# Fitting a minibinder to a Streptomyces DUF6314 protein

The target is a DUF6314 domain-containing protein from Streptomyces, possibly one domain of it: MGEFWPVADALAYLTGSWRVERSVRDRASGAEGRFTGTTVFSPSSSISPASPLDDRGDRGDGLLHHESGVFTWQGTSRPAERTLWFLPGPRAGTAAVRFSDGRPFHDLDLATGRHVADHPCAADLYRGEFTVFAADRWRTVWRVGGPAKDLLLTTEYTRTP

The starting design is an 84-residue minibinder: MKLYKLEVEYDGREYSVYVLVDEEDDEIVYVTIDDATAEELKEEYGDEVEEVDPDDDVFSDSVKSLLKVLLYLVFAFGMLFRPA

Predicted structure:
């Protein structure tokens, strides 16, 4: 068991810029892909009041997560991006993460340096494991599916200046 | 190029997903649920949008495999894919 880096305030830790390396593996077929790019977590106070997550007084408390880069699947590359909202969670230092359209995604509590989130959807289970290693390095592992569907997404984040 | 329409249920809601396939190169060029993008694609590639399931035999095994991954990345992970 490796050592974890406790994070009392998830949003404070995440703020800033990160290099992203993601592998995507379809374990049923053995096919693989990669995403390489950058992620920026910026204060949501700079974001338009027209945001779907905007309600009175709460929009300045969270982060906009914007990730952009290149997704390569079996040798073919295409631009890709992802936008998420990281809002304050129910307990101090935690976050509630939503998709760009406001749908709930998962919770996040990094107080011990590790977190497990489940996102059940119909017959599928989406499980995310979050590990913080240092002030400048963390990882996610998302497993998606059941016996006939087995996707593994491993993402390494390294802080950039 | 051939434009397909998929009906995909995700989290209790139905979505129309438009998939543009380059059949000569056997590659997925676009995947979108955005209405404006879908209308632009229909204008460019015609009214004969074939509605199929994601596992339909019109798709090669290569395309089916990628489509499954891309649909999960879009709906379950929040990614968007754009043409180069």

The site lies largely on the target's strands, where Phe71, Trp73, Tyr126, Trp142, Val144, Leu151 and Leu153 offer a hydrophobic surface to the binder's second helix. The binder's fourth strand pairs with the target around Pro79 and Glu81, while its first strand reaches the loops bearing target Arg103 and Cys121.

Every structure and binding outcome here comes from computation, not measurement. Each variant mutates the best binder so far, called the incumbent, and is compared with it.

## 1. After Tyr15Phe and Phe75Leu, does predicted binding go down?

No, it goes up, and this variant becomes the incumbent. On the binder's second strand, Tyr15 has no stable contact, whereas Phe15 rests against target Arg103. In the second helix, Phe75 only grazes target Phe99 and Arg103, while Leu75 makes a backbone hydrogen bond to that arginine.

Binder Arg13 also settles against Arg103 despite their like charges, and binder Leu70 leaves target Phe71. A closer fit around Arg103 may explain the gain, but neither mutation can be credited alone.

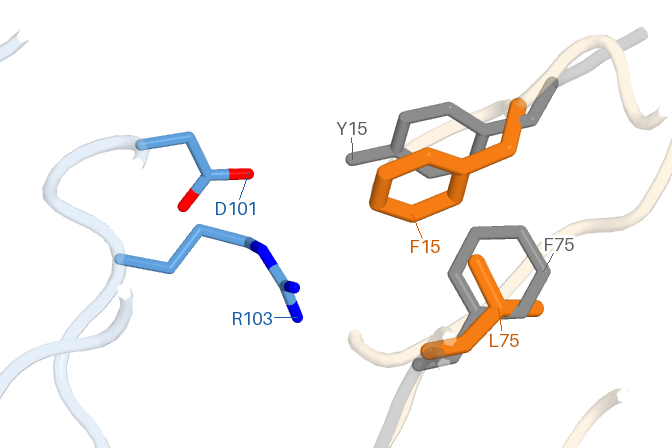
Tyr15Phe and Phe75Leu near target Asp101 and Arg103, with old side chains gray, new ones orange and target residues blue. In every panel, a dashed line is a polar contact in that particular model; only those that persist from model to model count as bonds in the text.

## 2. Does Tyr10His strengthen or weaken the modelled complex?

It does neither, so Tyr10 stays. This first-strand tyrosine lies against target Cys121 and Tyr126. Histidine gives up Cys121 but keeps Tyr126 and hydrogen-bonds to it, perhaps an even trade of surface contact for a polar bond.

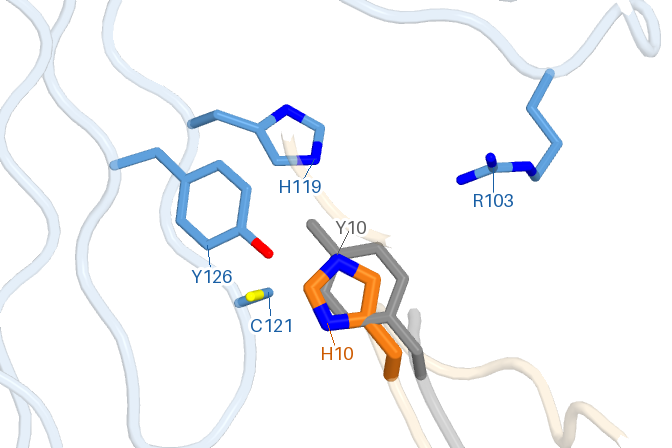
Tyr10His with target Arg103, His119, Cys121 and Tyr126.

## 3. Plainly put, is Ala84Asn predicted to help or harm binding?

Neither, really, and the incumbent stands. At the binder's C-terminus, alanine just brushes target Pro79, and the larger asparagine makes fuller contact. Chain ends are often mobile, which may limit the value of that touch.

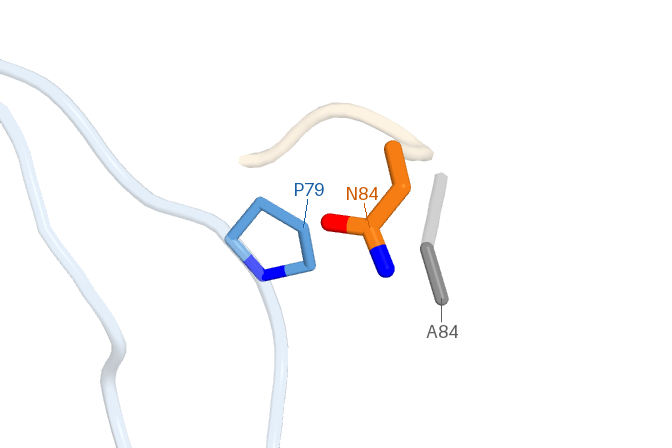
Ala84Asn beside target Pro79.

## 4. Could Tyr10Phe cost the binder some of its predicted grip?

No, the grip stays as before, and the mutation is not kept. Phenylalanine meets target Cys121 and Tyr126 just as tyrosine does, suggesting that the hydroxyl adds little. Elsewhere, binder Asp11 gains a hydrogen bond to target His119, and binder Tyr72 loses touch with target Val144.

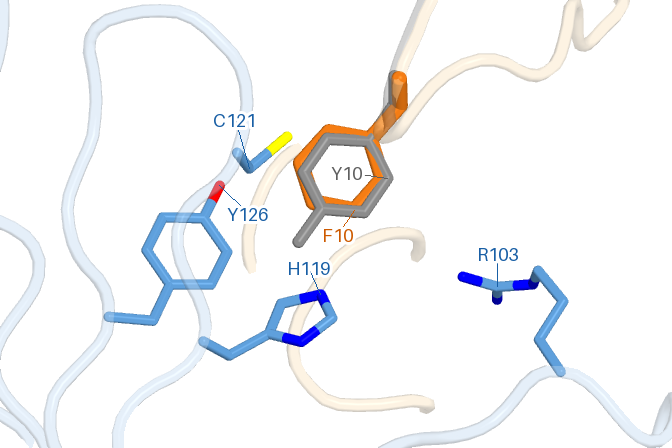
Tyr10Phe with target Arg103, His119, Cys121 and Tyr126.

## 5. How does Leu80Glu fare against the incumbent in the predictions?

It fares better and takes over. Both residues pair with target Glu81 through the backbone of the binder's fourth strand. Leucine also leans against that glutamate, whereas the new side chain brings a like charge close to it, which hardly explains a gain.

Possibly a polar residue suits this strand edge better than a greasy one. Farther away, binder Tyr10 gains a hydrogen bond to target Tyr126, and binder Leu70 returns to target Phe71.

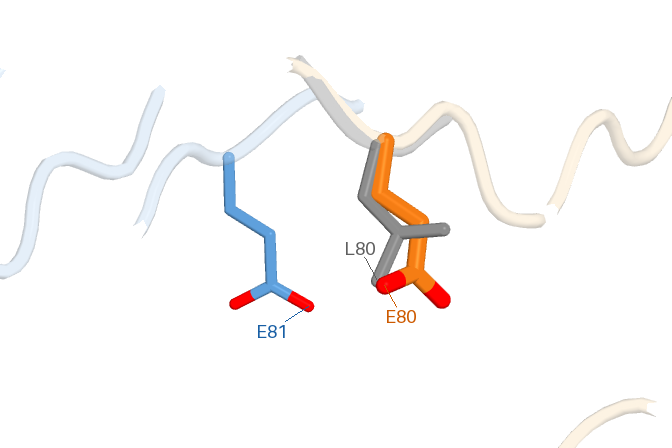
Leu80Glu beside target Glu81.

## 6. Up, down or flat: where does Arg13Lys take computed binding?

Flat, so Arg13 remains. On the binder's second strand, arginine lies against target Arg103, as flat guanidinium groups can despite their charge. Lysine keeps the like charge nearby but loses the close contact, which seems to matter little.

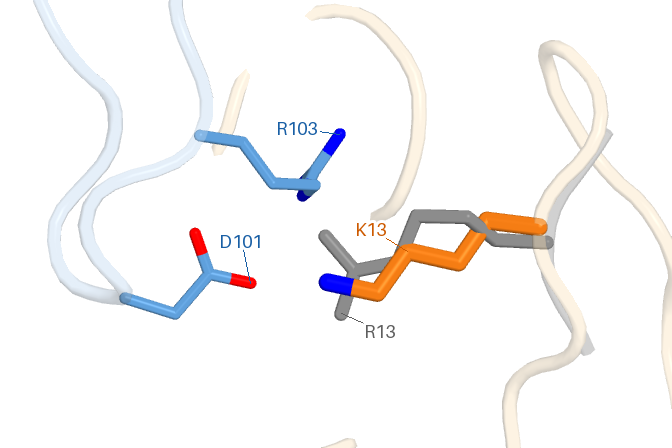
Arg13Lys near target Asp101 and Arg103.

## 7. Does predicted binding fall after Pro83Val?

Yes, it falls, and the proline is retained. Pro83, in the binder's tail, only skims target Pro79, and valine has no lasting contact. So small a change hardly accounts for the drop. Proline restricts the backbone, so it may help hold the tail in shape beside the paired strand.

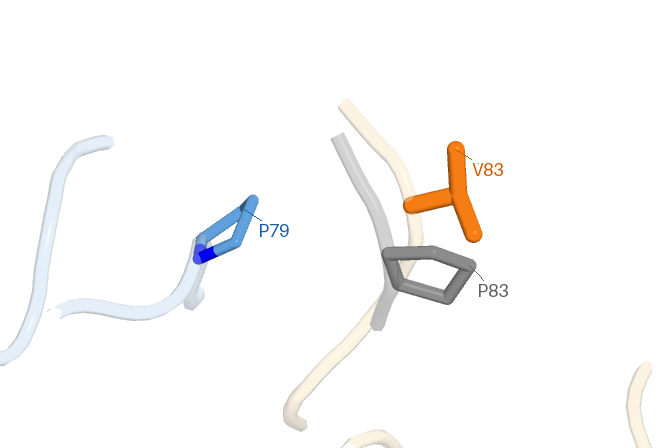
Pro83Val near target Pro79.

## 8. Is Glu80Lys expected to strengthen or weaken the complex?

Neither, so Glu80 stays. Lysine preserves the backbone pairing with target Glu81 and removes the like-charge encounter, but forms no salt bridge. Binder Tyr10 also loses its hydrogen bond to target Tyr126. Since opposite charges perform alike at position 80, the earlier gain may reflect polarity or the removal of leucine more than any particular charge.

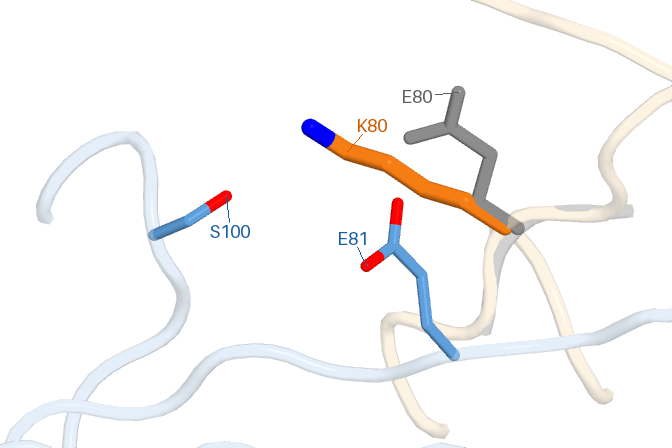
Glu80Lys with target Glu81 and Ser100.

## 9. Does Phe81Pro help or harm binding in the model?

It makes no real difference and is not adopted. In the binder's fourth strand, Phe81 touches target Phe71, Arg78 and Ala80, while proline keeps only Arg78. Binder Met79 picks up Phe71 and Ala80, and binder Arg82 meets target Pro79, so the neighbours may be making up for the missing ring.

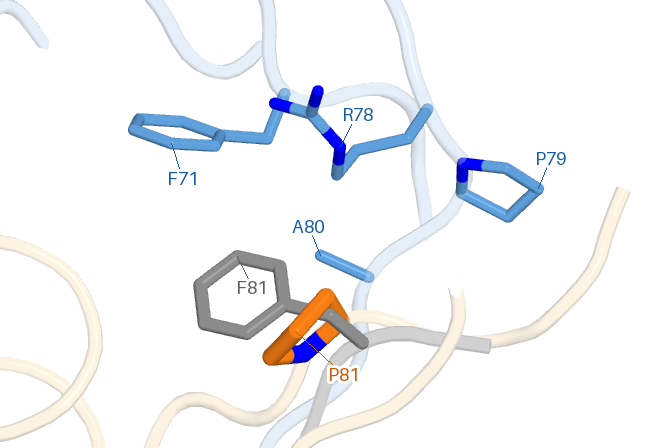
Phe81Pro with target Phe71, Arg78, Pro79 and Ala80.

## 10. Could Phe15Leu with Ile33Glu loosen the predicted grip?

Yes, the grip loosens, and both mutations are dropped. Leu15 loses the phenylalanine's contact with target Arg103. In a binder loop, Ile33 glances off target Asp101, whereas Glu33 finds no steady partner. The hydrogen bonds from binder Tyr10 and Leu75 also disappear, although binder Leu73 gains target Leu153.

An aromatic ring may suit the arginine better than leucine does, or the new acid may be unwelcome near Asp101. This variant cannot separate the two explanations.

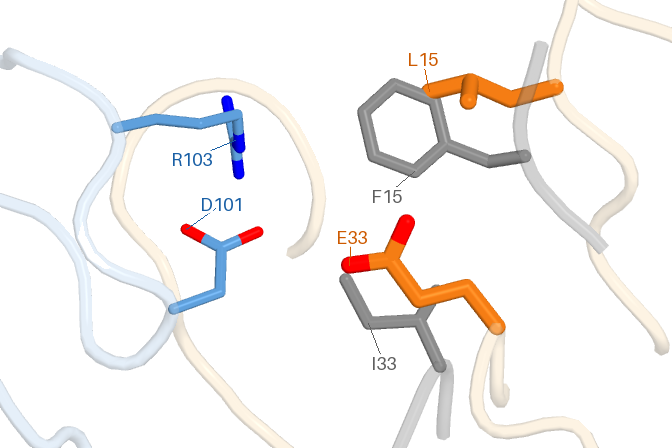
Phe15Leu and Ile33Glu near target Asp101 and Arg103.

## 11. How is Asp11Glu predicted to compare with the incumbent?

About equally, so Asp11 remains. This binder loop residue touches target Cys121. The longer glutamate keeps that contact and adds a salt bridge to target Arg103 and a hydrogen bond to His119.

Meanwhile, binder Tyr10 leaves Cys121 and binder Met79 leaves target Arg82. Those losses may offset the new bonds, and polar bonds often yield little where water competes for them.

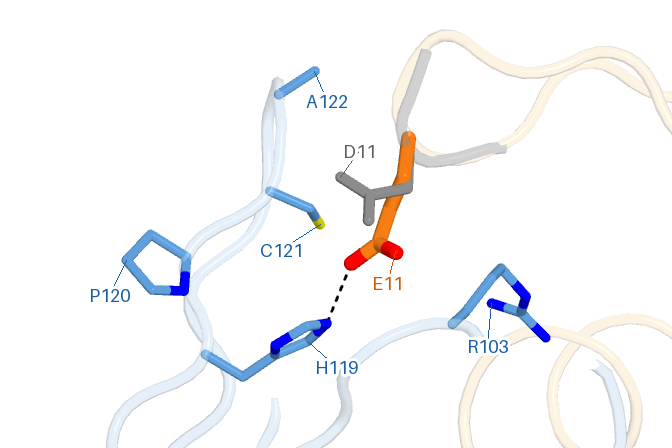
Asp11Glu with target Arg103, His119, Pro120, Cys121 and Ala122.

## 12. With Glu80 in place, does Tyr10Phe send modelled binding up, down or flat?

Flat, and the incumbent is unchanged. Here binder Tyr10 touches target Cys121 and Tyr126 and hydrogen-bonds to the latter. Phenylalanine retains only the ring contact with Tyr126, and binder Leu75 loses its backbone bond to target Arg103. Neither hydrogen bond appears essential.

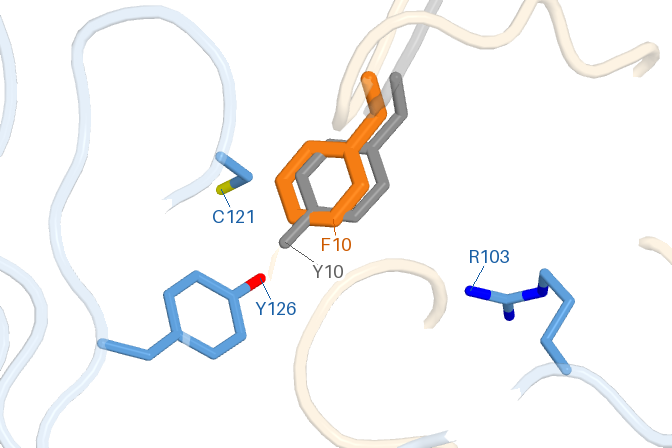
Tyr10Phe with target Arg103, Cys121 and Tyr126.

## 13. After Tyr72Ile and Ala84Asn, is binding expected to go down?

No, it goes up, and both mutations carry forward. In the binder's second helix, Tyr72 spans target Tyr126, Val144, Lys149 and Leu151, while isoleucine touches only Leu151. Position 84 meets target Pro79 before and after. Binder Leu73 gains target Leu153, and the hydrogen bonds from binder Tyr10 and Leu75 are lost.

Ala84Asn alone was neutral on an earlier incumbent, making Tyr72Ile the likelier cause. The shrinking contacts do not explain the gain, though a compact hydrophobic side chain may let the helix seat better.

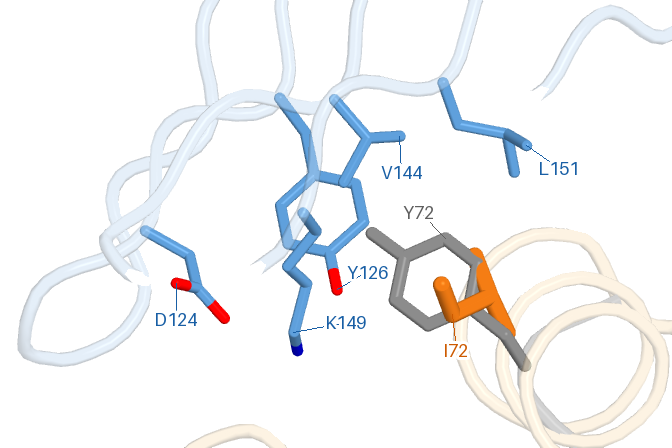
Tyr72Ile with target Asp124, Tyr126, Val144, Lys149 and Leu151.

## 14. Do Ala76Phe and Gly78Ala strengthen or weaken the computed complex?

They weaken it, and neither is kept. Helix residue Ala76 touches target Tyr126, and phenylalanine extends that to Phe105, His119, Trp142 and Val144. In the following loop, Gly78 lightly brushes the target, while alanine presses against its Arg82 and Phe99.

Other contacts appear, including a salt bridge from binder Arg13 to target Asp101. However, binder Phe77 loses target Phe105 and its backbone bond to Arg82, and binder Phe15 leaves target Arg103. The added bulk may displace these neighbours, or the turn may need glycine's flexibility. Either mutation could be responsible.

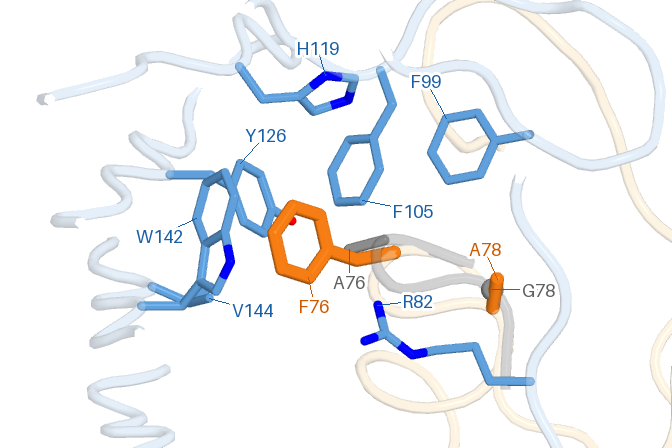
Ala76Phe and Gly78Ala with target Arg82, Phe99, Phe105, His119, Tyr126, Trp142 and Val144.

## 15. With Ile72 and Asn84 in place, is Tyr10His predicted to help or harm?

Neither, so tyrosine stays. Histidine again keeps target Tyr126 and gives up Cys121, this time without a compensating hydrogen bond. That suggests the Cys121 contact is dispensable and that position 10 accepts various rings.

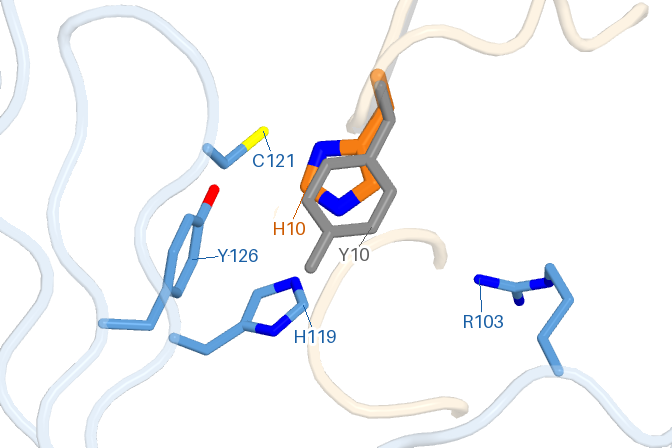
Tyr10His with target Arg103, His119, Cys121 and Tyr126.

## 16. Could Phe77Trp cost the binder some of its modelled hold?

No, the hold tightens, and this variant becomes the incumbent. At the end of the binder's second helix, Phe77 sits among target Phe105, Tyr126, Trp142, Val144 and Leu153. Tryptophan trades Phe105 and Tyr126 for Arg22 and Arg82, keeping the backbone hydrogen bond to Arg82. Its broad, electron-rich ring plausibly suits a hydrophobic pocket lined with arginines.

Binder Ile72, Leu73 and Asp11 gain target Val144, Leu151 and Leu125, respectively. Binder Tyr10 leaves target Cys121 and Tyr126, and binder Ile28 loses its backbone bond to target Arg78.

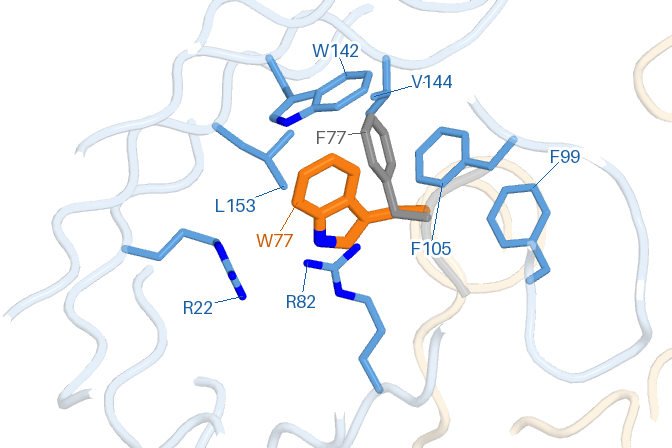
Phe77Trp with target Arg22, Arg82, Phe99, Phe105, Trp142, Val144 and Leu153.

## Which design comes out best?

The overall best carries Tyr15Phe, Tyr72Ile, Phe75Leu, Phe77Trp, Leu80Glu and Ala84Asn. It is predicted to bind far better than the starting design, and its interface is modelled with confidence.

Its sequence is: MKLYKLEVEYDGREFSVYVLVDEEDDEIVYVTIDDATAEELKEEYGDEVEEVDPDDDVFSDSVKSLLKVLLILVLAWGMEFRPN

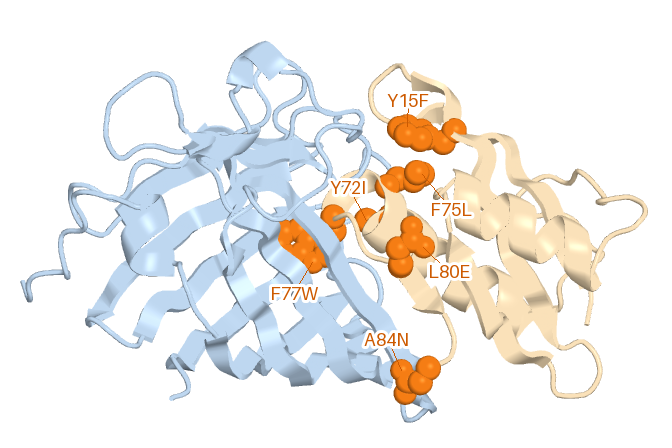
The whole final complex, with the target pale blue, the binder pale orange and side chains that differ from the start as orange spheres.

## What does this target want from a binder?

The predictions favor a hydrophobic helix face, with binder Leu66, Val69, Leu70 and Leu73 covering target Trp73, Phe71 and Leu151. They favor tryptophan at binder position 77, between the target's Arg22, Arg82 and Trp142, and probably a compact hydrophobic residue at 72. Around target Arg103, the preferred combination is binder Phe15 with Leu75.

Along the paired strand, position 80 does better in the models with a charged side chain of either sign than with leucine. Neighbouring Met79 and Phe81 supply hydrophobic contact, although proline can stand in at 81. Binder positions 10, 11, 13 and 84 tolerate the substitutions tried.

The predictions argue against replacing Pro83 with valine, enlarging Ala76 and Gly78 together, or combining Phe15Leu with Ile33Glu. Extra contacts alone do not reliably improve predicted binding here, so each larger side chain should be judged by what its neighbours lose as well as by what it gains.